# Redesigning a minibinder for a thioredoxin family protein

A tryptophan sits in a loop of this target, right beside a cysteine, with an aromatic-rich helix just beyond. The target is a thioredoxin family protein from an Acidobacteriota bacterium, and its partner is a 64-residue minibinder.

Target sequence: MRTTRIVAAVLMLISGLAIAQQAQPFSKDQVSSKLRELYPDNADAKKEIAEALDAAAKDHKHLLLVFGANWCFDCFALDYRFHQPAIQPIVDKNYHVLHVDIGRNDKNQDLVKKYNIPIEKGIPSLAVLDSKGHTLYTTGEFESARSTDPQVIVKFLDTWKPKQS

Starting binder: GFTDDMTEKERAKMKEFFEEFIRDKEQQAEENGEMSEGERAYYEEMKAYYEAMEEEEAERKAAQ

The predicted pose of the binder on its target:
């Protein structure tokens, strides 16, 4: 006579999934506030850059700054490219990606000047920084990211990734 | 809302982008099987932008 005690990790399925049942139809304001903005409106870009540089030093990555705005469809297109299976592993291994909001050329203009960001060529505009904050490269060549050959993006990422000793 | 600061042309281009994205992802899922967990999470996030655009467009039309 052996009592088999199967202790009920399974009973913990009590539906914290009931949280999903509490989901309400979204109001206009709730829909907007639930979206994770590609360019967060209330972000402190200087603080985020400092934190990202510290992280990049610890894991031996570069920082990829992507200047743009939430009205810019090419900014979303570039983000999609960075999430494609052929590209995402290169990004994840080598870079911390940080989106910096420029609004209508009325936000973070001190950072645009500091990093010599070529926003006049269009957005998204990018800077690659090493982990010490030195600018390695800037480019506006992805302002038509939707139509850009993926191999051009791969070559860019491979060129500016951290060097192996 | 998400589209409040966009011009009419910017909204049209953004809508076109999300429609193409959704179509491409759904076609890939039909041809290649289920999305991975990460692909599905990203797909759902991008769909949420599209749904917000559609809702906001309907509200603008109703206010005319």
């Amino acid at each position: 006579m052996r009592t088999t005690r199967i202790v009920a990790a399974v009973l913990m399925l009590i539906s914290g999934l009931a949280i999903a049942q509490q989901a309400q139809p979204f109001s206009k304001d709730q829909v907007s506030s639930k979206l994770r903005e590609l360019y967060p409106d209330n972000a402190d870009a200087k603080k985020e850059i400092a934190e990202a540089l510290d992280a990049a030093a610890k894991d031996h990555k570069h920082l990829l700054l992507v200047f743009g705005a939430n009205w810019c469809f090419d900014c979303f297109a570039l983000d999609y490219r960075f999430h494609q299976p052929a590209i995402q592993p290169i990004v994840d291994k080598n870079y911390h990606v940080l989106h910096v909001d420029i609004g209508r050329n009325d936000k973070n203009q001190d950072l645009v000047k500091k990093y010599n960001i070529p926003i006049e060529k269009g957005i998204p505009s990018l800077a690659v920084l090493d982990s010490k904050g030195h600018t390695l490269y800037t480019t506006g060549e992805f302002e038509s990211a939707r139509s850009t050959d993926p191999q051009v993006i791969v070559k860019f990422l491979d060129t500016w990734k951290p060097k192996q000793s | 809302g998400f589209t409040d600061d966009m011009t009419e042309k910017e909204r049209a281009k953004m809508k076109e982008f999300f429609e193409e994205f959704i179509r491409d992802k759904e076609q890939q899922a039909e041809e290649n099987g289920e999305m991975s967990e990460g692909e599905r999470a990203y797909y759902e996030e991008m769909k949420a932008y599209y749904e917000a655009m559609e809702e906001e467009e309907a509200e603008r039309k109703a206010a005319q």

Nothing here is measured: both structures and outcomes are computed predictions. Each trial mutates the template, meaning the best binder so far, and is compared with it.

## Trial 1: F2H

Q: How does F2H change affinity for the target?

A: It is predicted to lower it sharply. Phe2, in the binder's opening loop, rests against target Leu35 and Phe76. The histidine variant cannot be placed reliably, which suggests that a polar ring suits this greasy patch poorly.

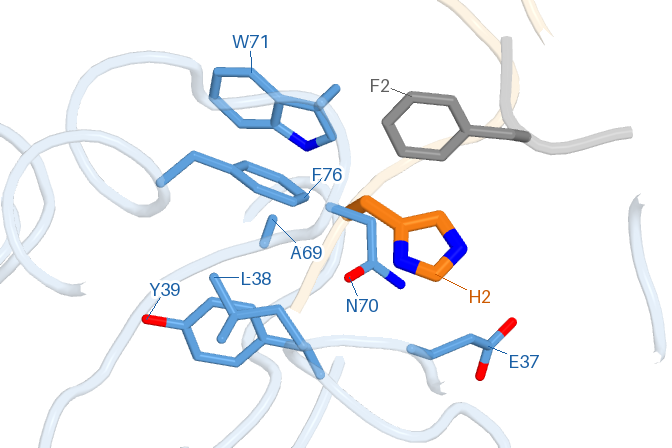
F2H near target Glu37, Trp71 and Phe76, with the old side chain gray, the new one orange and target residues blue. Dashes in these pictures mark polar contacts in a single prediction; the text follows the consensus of the predictions, so the two can differ.

## Trial 2: F21Y

Q: Is binding better after F21Y, or not?

A: Not better; the prediction is far worse. Phe21, on the binder's first helix, leans on target Tyr80. Tyrosine adds only a hydroxyl, yet no dependable complex emerges. The spot may lack room or a partner for that group.

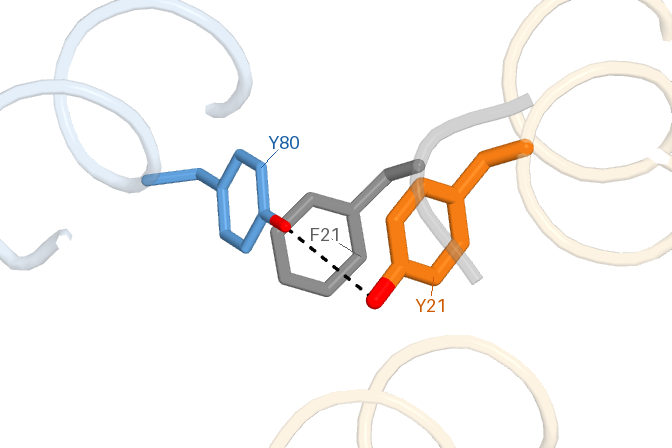
F21Y beside target Tyr80.

## Trial 3: E45K

Q: Is E45K favourable or unfavourable for binding?

A: Favourable, by prediction. Glu45, on the binder's second helix, forms a salt bridge with target Arg36, whereas lysine finds no lasting partner. Binder Tyr42 gains contact with target Asp79, but the contacts do not really explain the improvement. E45K joins the template.

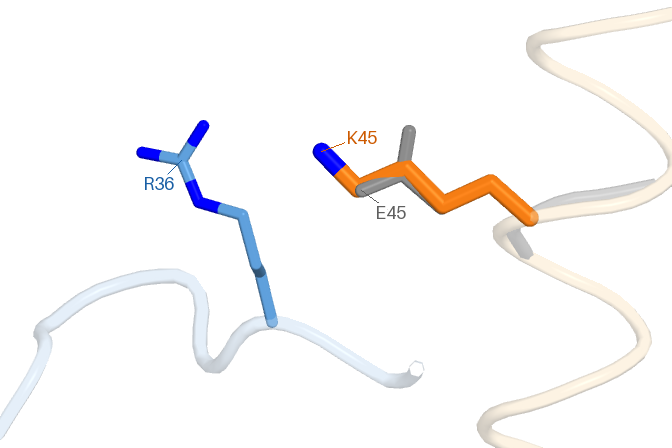
E45K beside target Arg36.

## Trial 4: D5S+M14H

Q: Is D5S+M14H likely to make the binder stickier?

A: No, it is predicted to be less sticky. Binder loop position 5 keeps its backbone hydrogen bond to target Arg104. On the first helix, Met14 nestles among target Trp71, Phe73 and Phe76. Histidine retains these contacts and adds hydrogen bonds to the backbone of target Asn70 and Trp71, but binder Phe17 and Lys25 lose target Tyr80. This trial alone cannot separate the mutations.

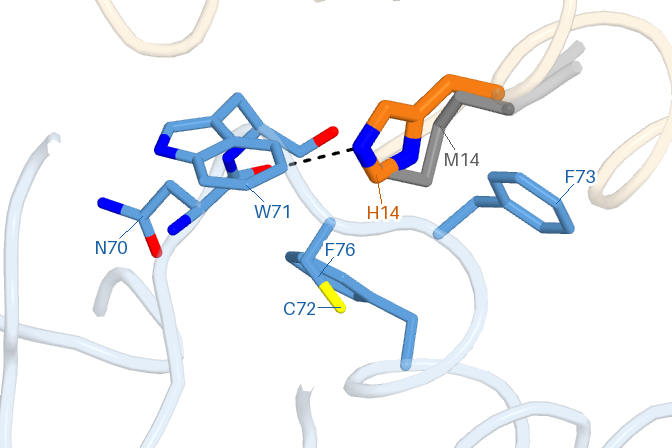
M14H among target Asn70, Trp71, Phe73 and Phe76.

## Trial 5: M14H+A48L

Q: How does M14H+A48L alter the way the binder recognises the target?

A: Modelled recognition worsens greatly. Binder His14 makes the same contacts as in the previous trial. On the second helix, Ala48 only grazes target Val31, while leucine reaches target Phe26, Val31 and Leu35. The binder shifts, and its Phe17 and Lys25 again leave target Tyr80, so the new contacts may come at the expense of overall fit.

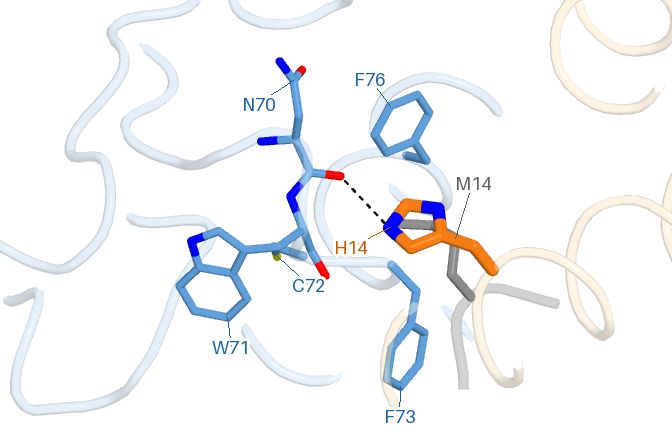
M14H near target Trp71, Cys72, Phe73 and Phe76.

## Trial 6: E16K

Q: True or false: the E16K variant would outperform the template.

A: False, it is expected to bind less well. Glu16, on the binder's first helix, forms a salt bridge with target Arg146. Lysine makes no stable contact, plausibly because like charges repel. The binder moves, and losses include the salt bridge between its Glu59 and target Lys28.

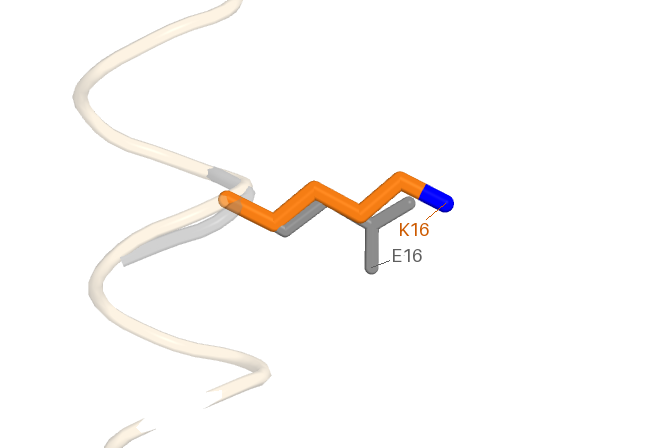
E16K on the binder.

## Trial 7: A48L

Q: How does A48L alone change affinity?

A: The prediction is that affinity falls. Where alanine just brushes target Val31, leucine meets target Phe26, Val31 and Lys34, but binder Phe17 loses target Tyr80. Extra bulk here may disturb the fit elsewhere.

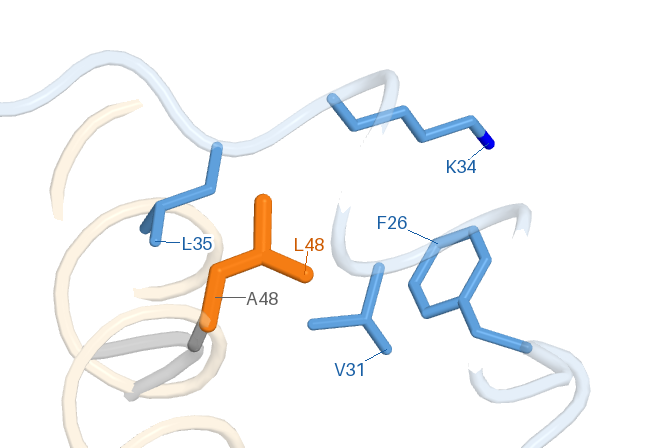
A48L near target Phe26, Val31, Lys34 and Leu35.

## Trial 8: D5S

Q: Is binding better after D5S alone, or not?

A: Better, yes, as computed. Both residues make the same backbone hydrogen bond to target Arg104, so the contacts leave the gain unexplained. The result does point to His14 as the liability in trial 4. D5S is carried forward.

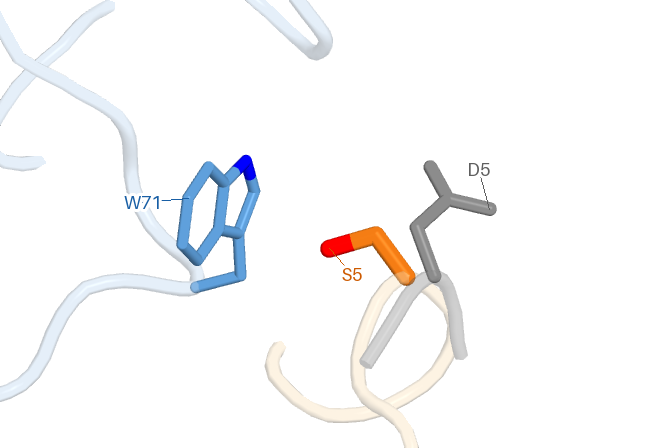
D5S near target Trp71.

## Trial 9: M6Y+Y42R

Q: Is M6Y+Y42R favourable or unfavourable for binding?

A: Strongly unfavourable, by prediction. Binder Met6, in the loop, touches target Trp71. Tyr42, on the second helix, lies against target Asp79, Tyr80 and His83, hydrogen bonding to Asp79 and the Tyr80 backbone. The variant has no trustworthy placement, and either mutation could be responsible.

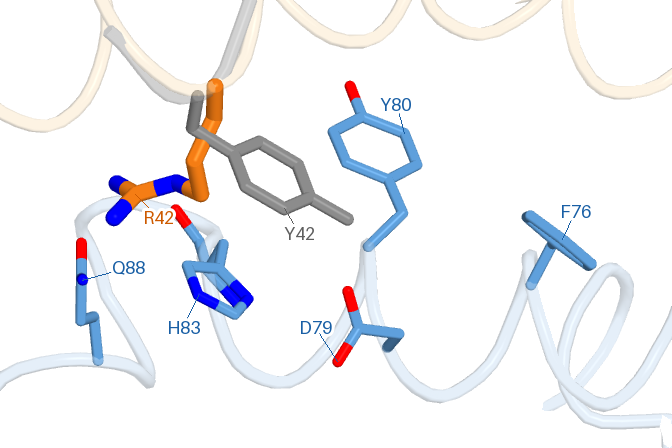
Y42R near target Asp79, Tyr80 and His83.

## Trial 10: E10A

Q: Is E10A likely to make the binder stickier?

A: No, it is predicted to be much less sticky. Glu10, on the binder's first helix, lies against target Trp71 and forms a salt bridge with target Arg104. Alanine has neither the reach nor the charge, which may be why the complex becomes uncertain.

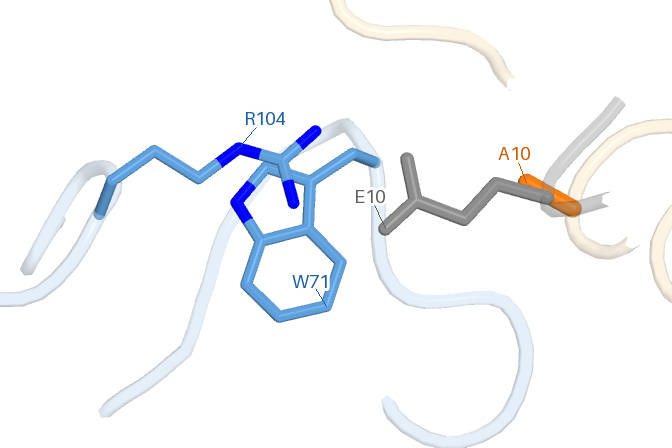
E10A beside target Trp71 and Arg104.

## Trial 11: E16L+Y42W

Q: How does E16L+Y42W alter recognition of the target?

A: Modelled recognition deteriorates badly. Binder Leu16 gives up the salt bridge with target Arg146. Binder Trp42 still covers target Asp79, Tyr80 and His83, but without tyrosine's hydrogen bonds. The binder shifts, and its Phe17 loses target Tyr80. Both mutations remove polar links, so neither can be singled out.

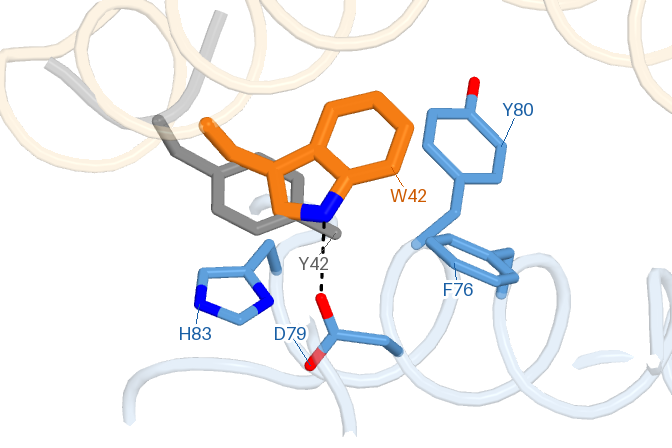
Y42W beside target Asp79, Tyr80 and His83.

## Trial 12: M14F

Q: True or false: the M14F variant would outperform the template.

A: False, it is expected to fall far short. Phenylalanine keeps methionine's contacts and adds target Cys72. However, binder Phe17 loses target Phe76 and Ala77, and binder Phe18 also loses Phe76. As with histidine, a rigid ring seems to fit less well than a flexible chain.

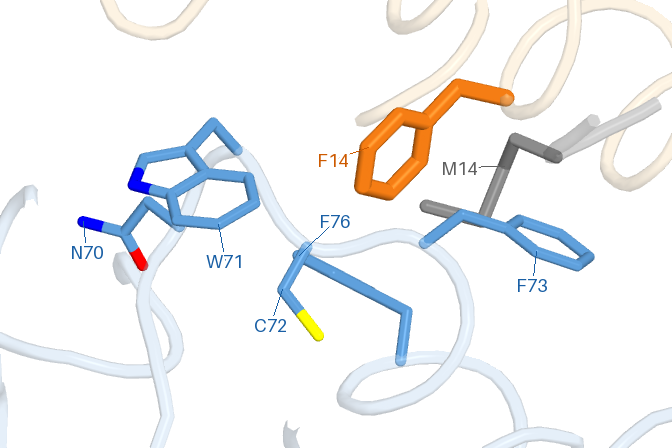
M14F among target Trp71, Cys72, Phe73 and Phe76.

## Trial 13: K13R

Q: How does K13R change affinity?

A: Predicted affinity drops steeply. On the binder's first helix, lysine and arginine both rest against target Phe73, but the salt bridge from binder Glu16 to target Arg146 disappears. Arginine may compete for that glutamate, one helical turn away.

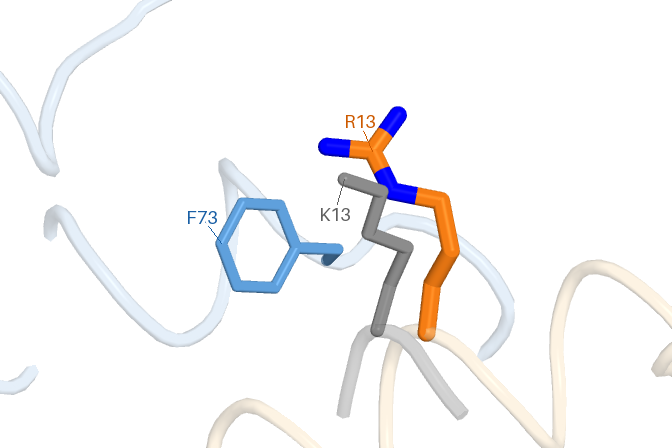
K13R beside target Phe73.

## Trial 14: Y49H+E54L

Q: Is binding better after Y49H+E54L, or not?

A: Yes, predicted binding improves. Both positions lie on the binder's second helix. Like tyrosine, His49 touches target Leu35, Glu37 and Phe76 and hydrogen bonds to the backbone of target Leu38, though the bond to the target's Arg36 backbone goes. Position 54 makes no lasting target contact before or after.

Binder Phe2 gains contact with target Leu35, Glu37 and Asn70, perhaps because the smaller ring leaves it room. Neither mutation is tested alone, and both enter the template.

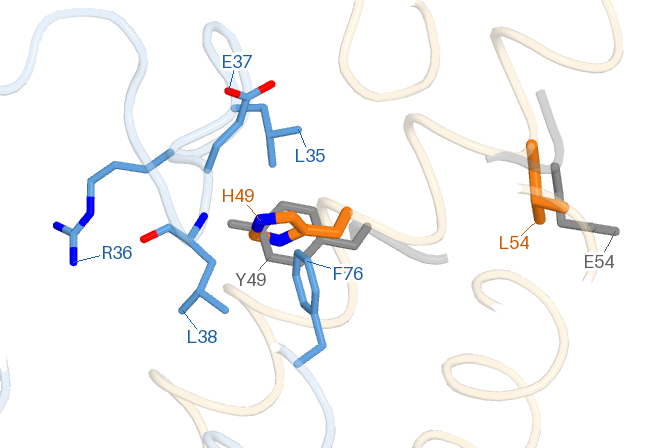
Y49H+E54L, with target Leu35, Arg36, Glu37, Leu38 and Phe76.

## Trial 15: T7V

Q: Is T7V favourable or unfavourable for binding?

A: It is computed to be very unfavourable. Binder loop residue Thr7 hardly reaches target Arg104, while valine presses on both Arg104 and target Trp71. The binder shifts, and its Phe2 abandons target Leu35, Glu37 and Asn70 for Trp71 and Arg104. A new salt bridge from binder Asp4 to Arg104 apparently cannot compensate.

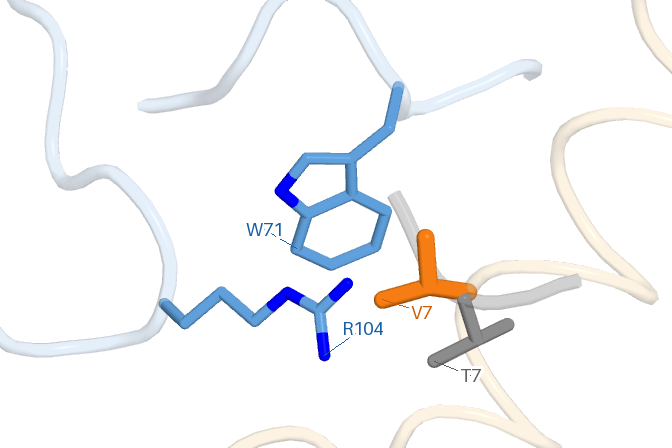
T7V beside target Trp71 and Arg104.

## Trial 16: Y42L

Q: Is Y42L likely to make the binder stickier?

A: No, the prediction is far weaker binding, with no reliable arrangement of the complex. Leucine lacks tyrosine's flat ring and the hydroxyl that can bond to target Asp79, suggesting that greasiness alone is insufficient here.

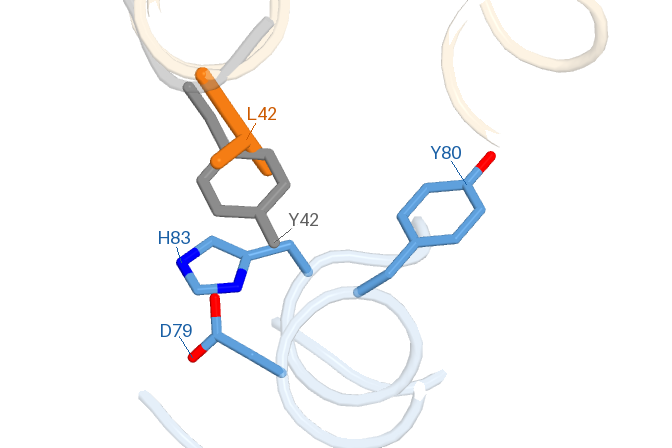
Y42L near target Asp79, Tyr80 and His83.

## Trial 17: Y42N

Q: How does Y42N alter recognition of the target?

A: Modelled recognition becomes much worse. Asparagine touches target Tyr80 and His83 and hydrogen bonds to their backbones, but misses target Asp79. Binder Glu16 also loses target Arg146, and binder Phe2 loses target Leu35. Every replacement at position 42 seems to lack tyrosine's combination of shape and hydrogen bonding.

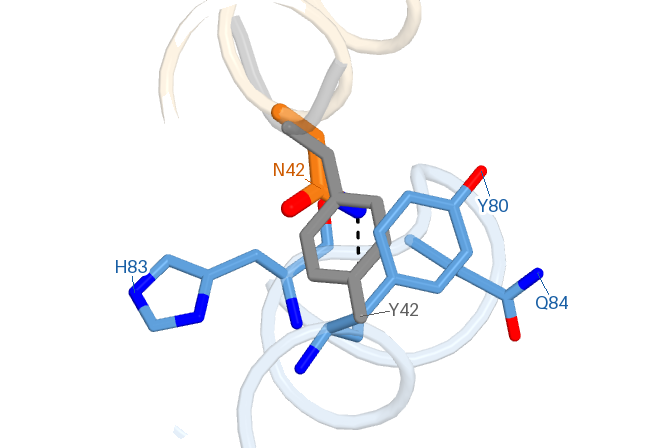
Y42N beside target Tyr80, His83 and Gln84.

## Trial 18: S5E

Q: True or false: the S5E variant would outperform the template.

A: False, it is expected to bind far less well. The backbone hydrogen bond to target Arg104 survives, while binder His49 loses its bond to the backbone of target Leu38. The contacts offer no direct explanation, though serine beats both acidic residues tried here.

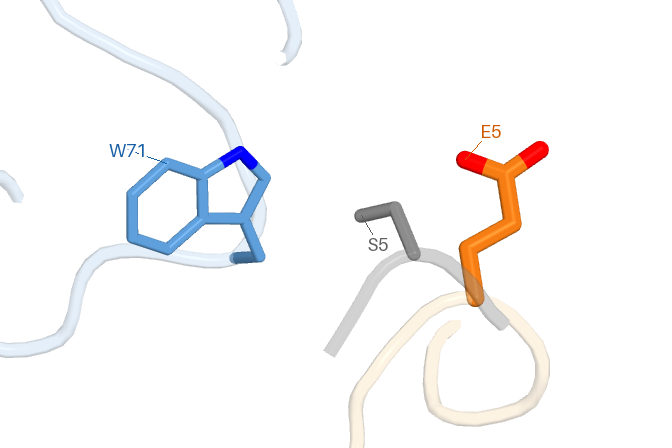
S5E near target Trp71.

## The final design

The best design comes from trial 14 and carries D5S+E45K+Y49H+E54L. It is predicted to bind far better than the starting binder, with a confidently modelled interface.

Final binder: GFTDSMTEKERAKMKEFFEEFIRDKEQQAEENGEMSEGERAYYEKMKAHYEAMLEEEAERKAAQ

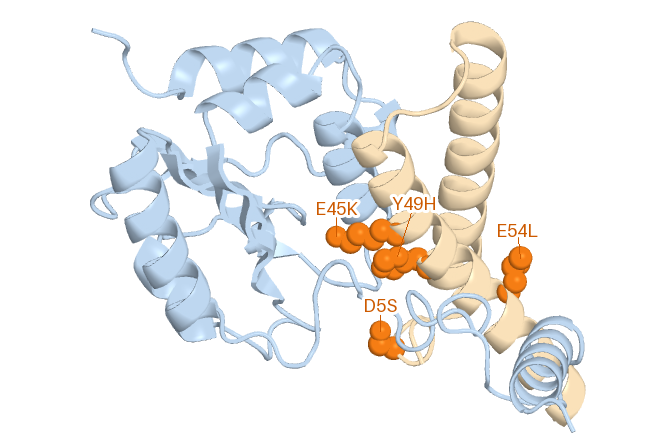
The whole final complex, with the target pale blue, the binder pale orange and side chains that differ from the start as orange spheres.

## What this target wants

The predictions favor a hydrophobic core against target Trp71, Phe73, Phe76 and Tyr80. The binder supplies it with phenylalanines at 2 and 21 and a flexible methionine at 14, supported by Met6, Phe17, Phe18 and Met46.

Around that core, they favor binder glutamates at 10 and 16, facing target Arg104 and Arg146, and tyrosine at 42 for target Asp79, Tyr80 and His83. On the binder, serine is preferred at 5, lysine over arginine at 13, and lysine over glutamate at 45. His49 is favored in company with Leu54.

The changes to avoid, by these predictions, are added polarity at binder positions 2 and 21, acids at 5, valine at 7, rings at 14, leucine at 48, and replacing Glu10, Glu16 or Tyr42. Several mutations gain local contacts while losing others across the interface, so judge each by the fit of the whole binder.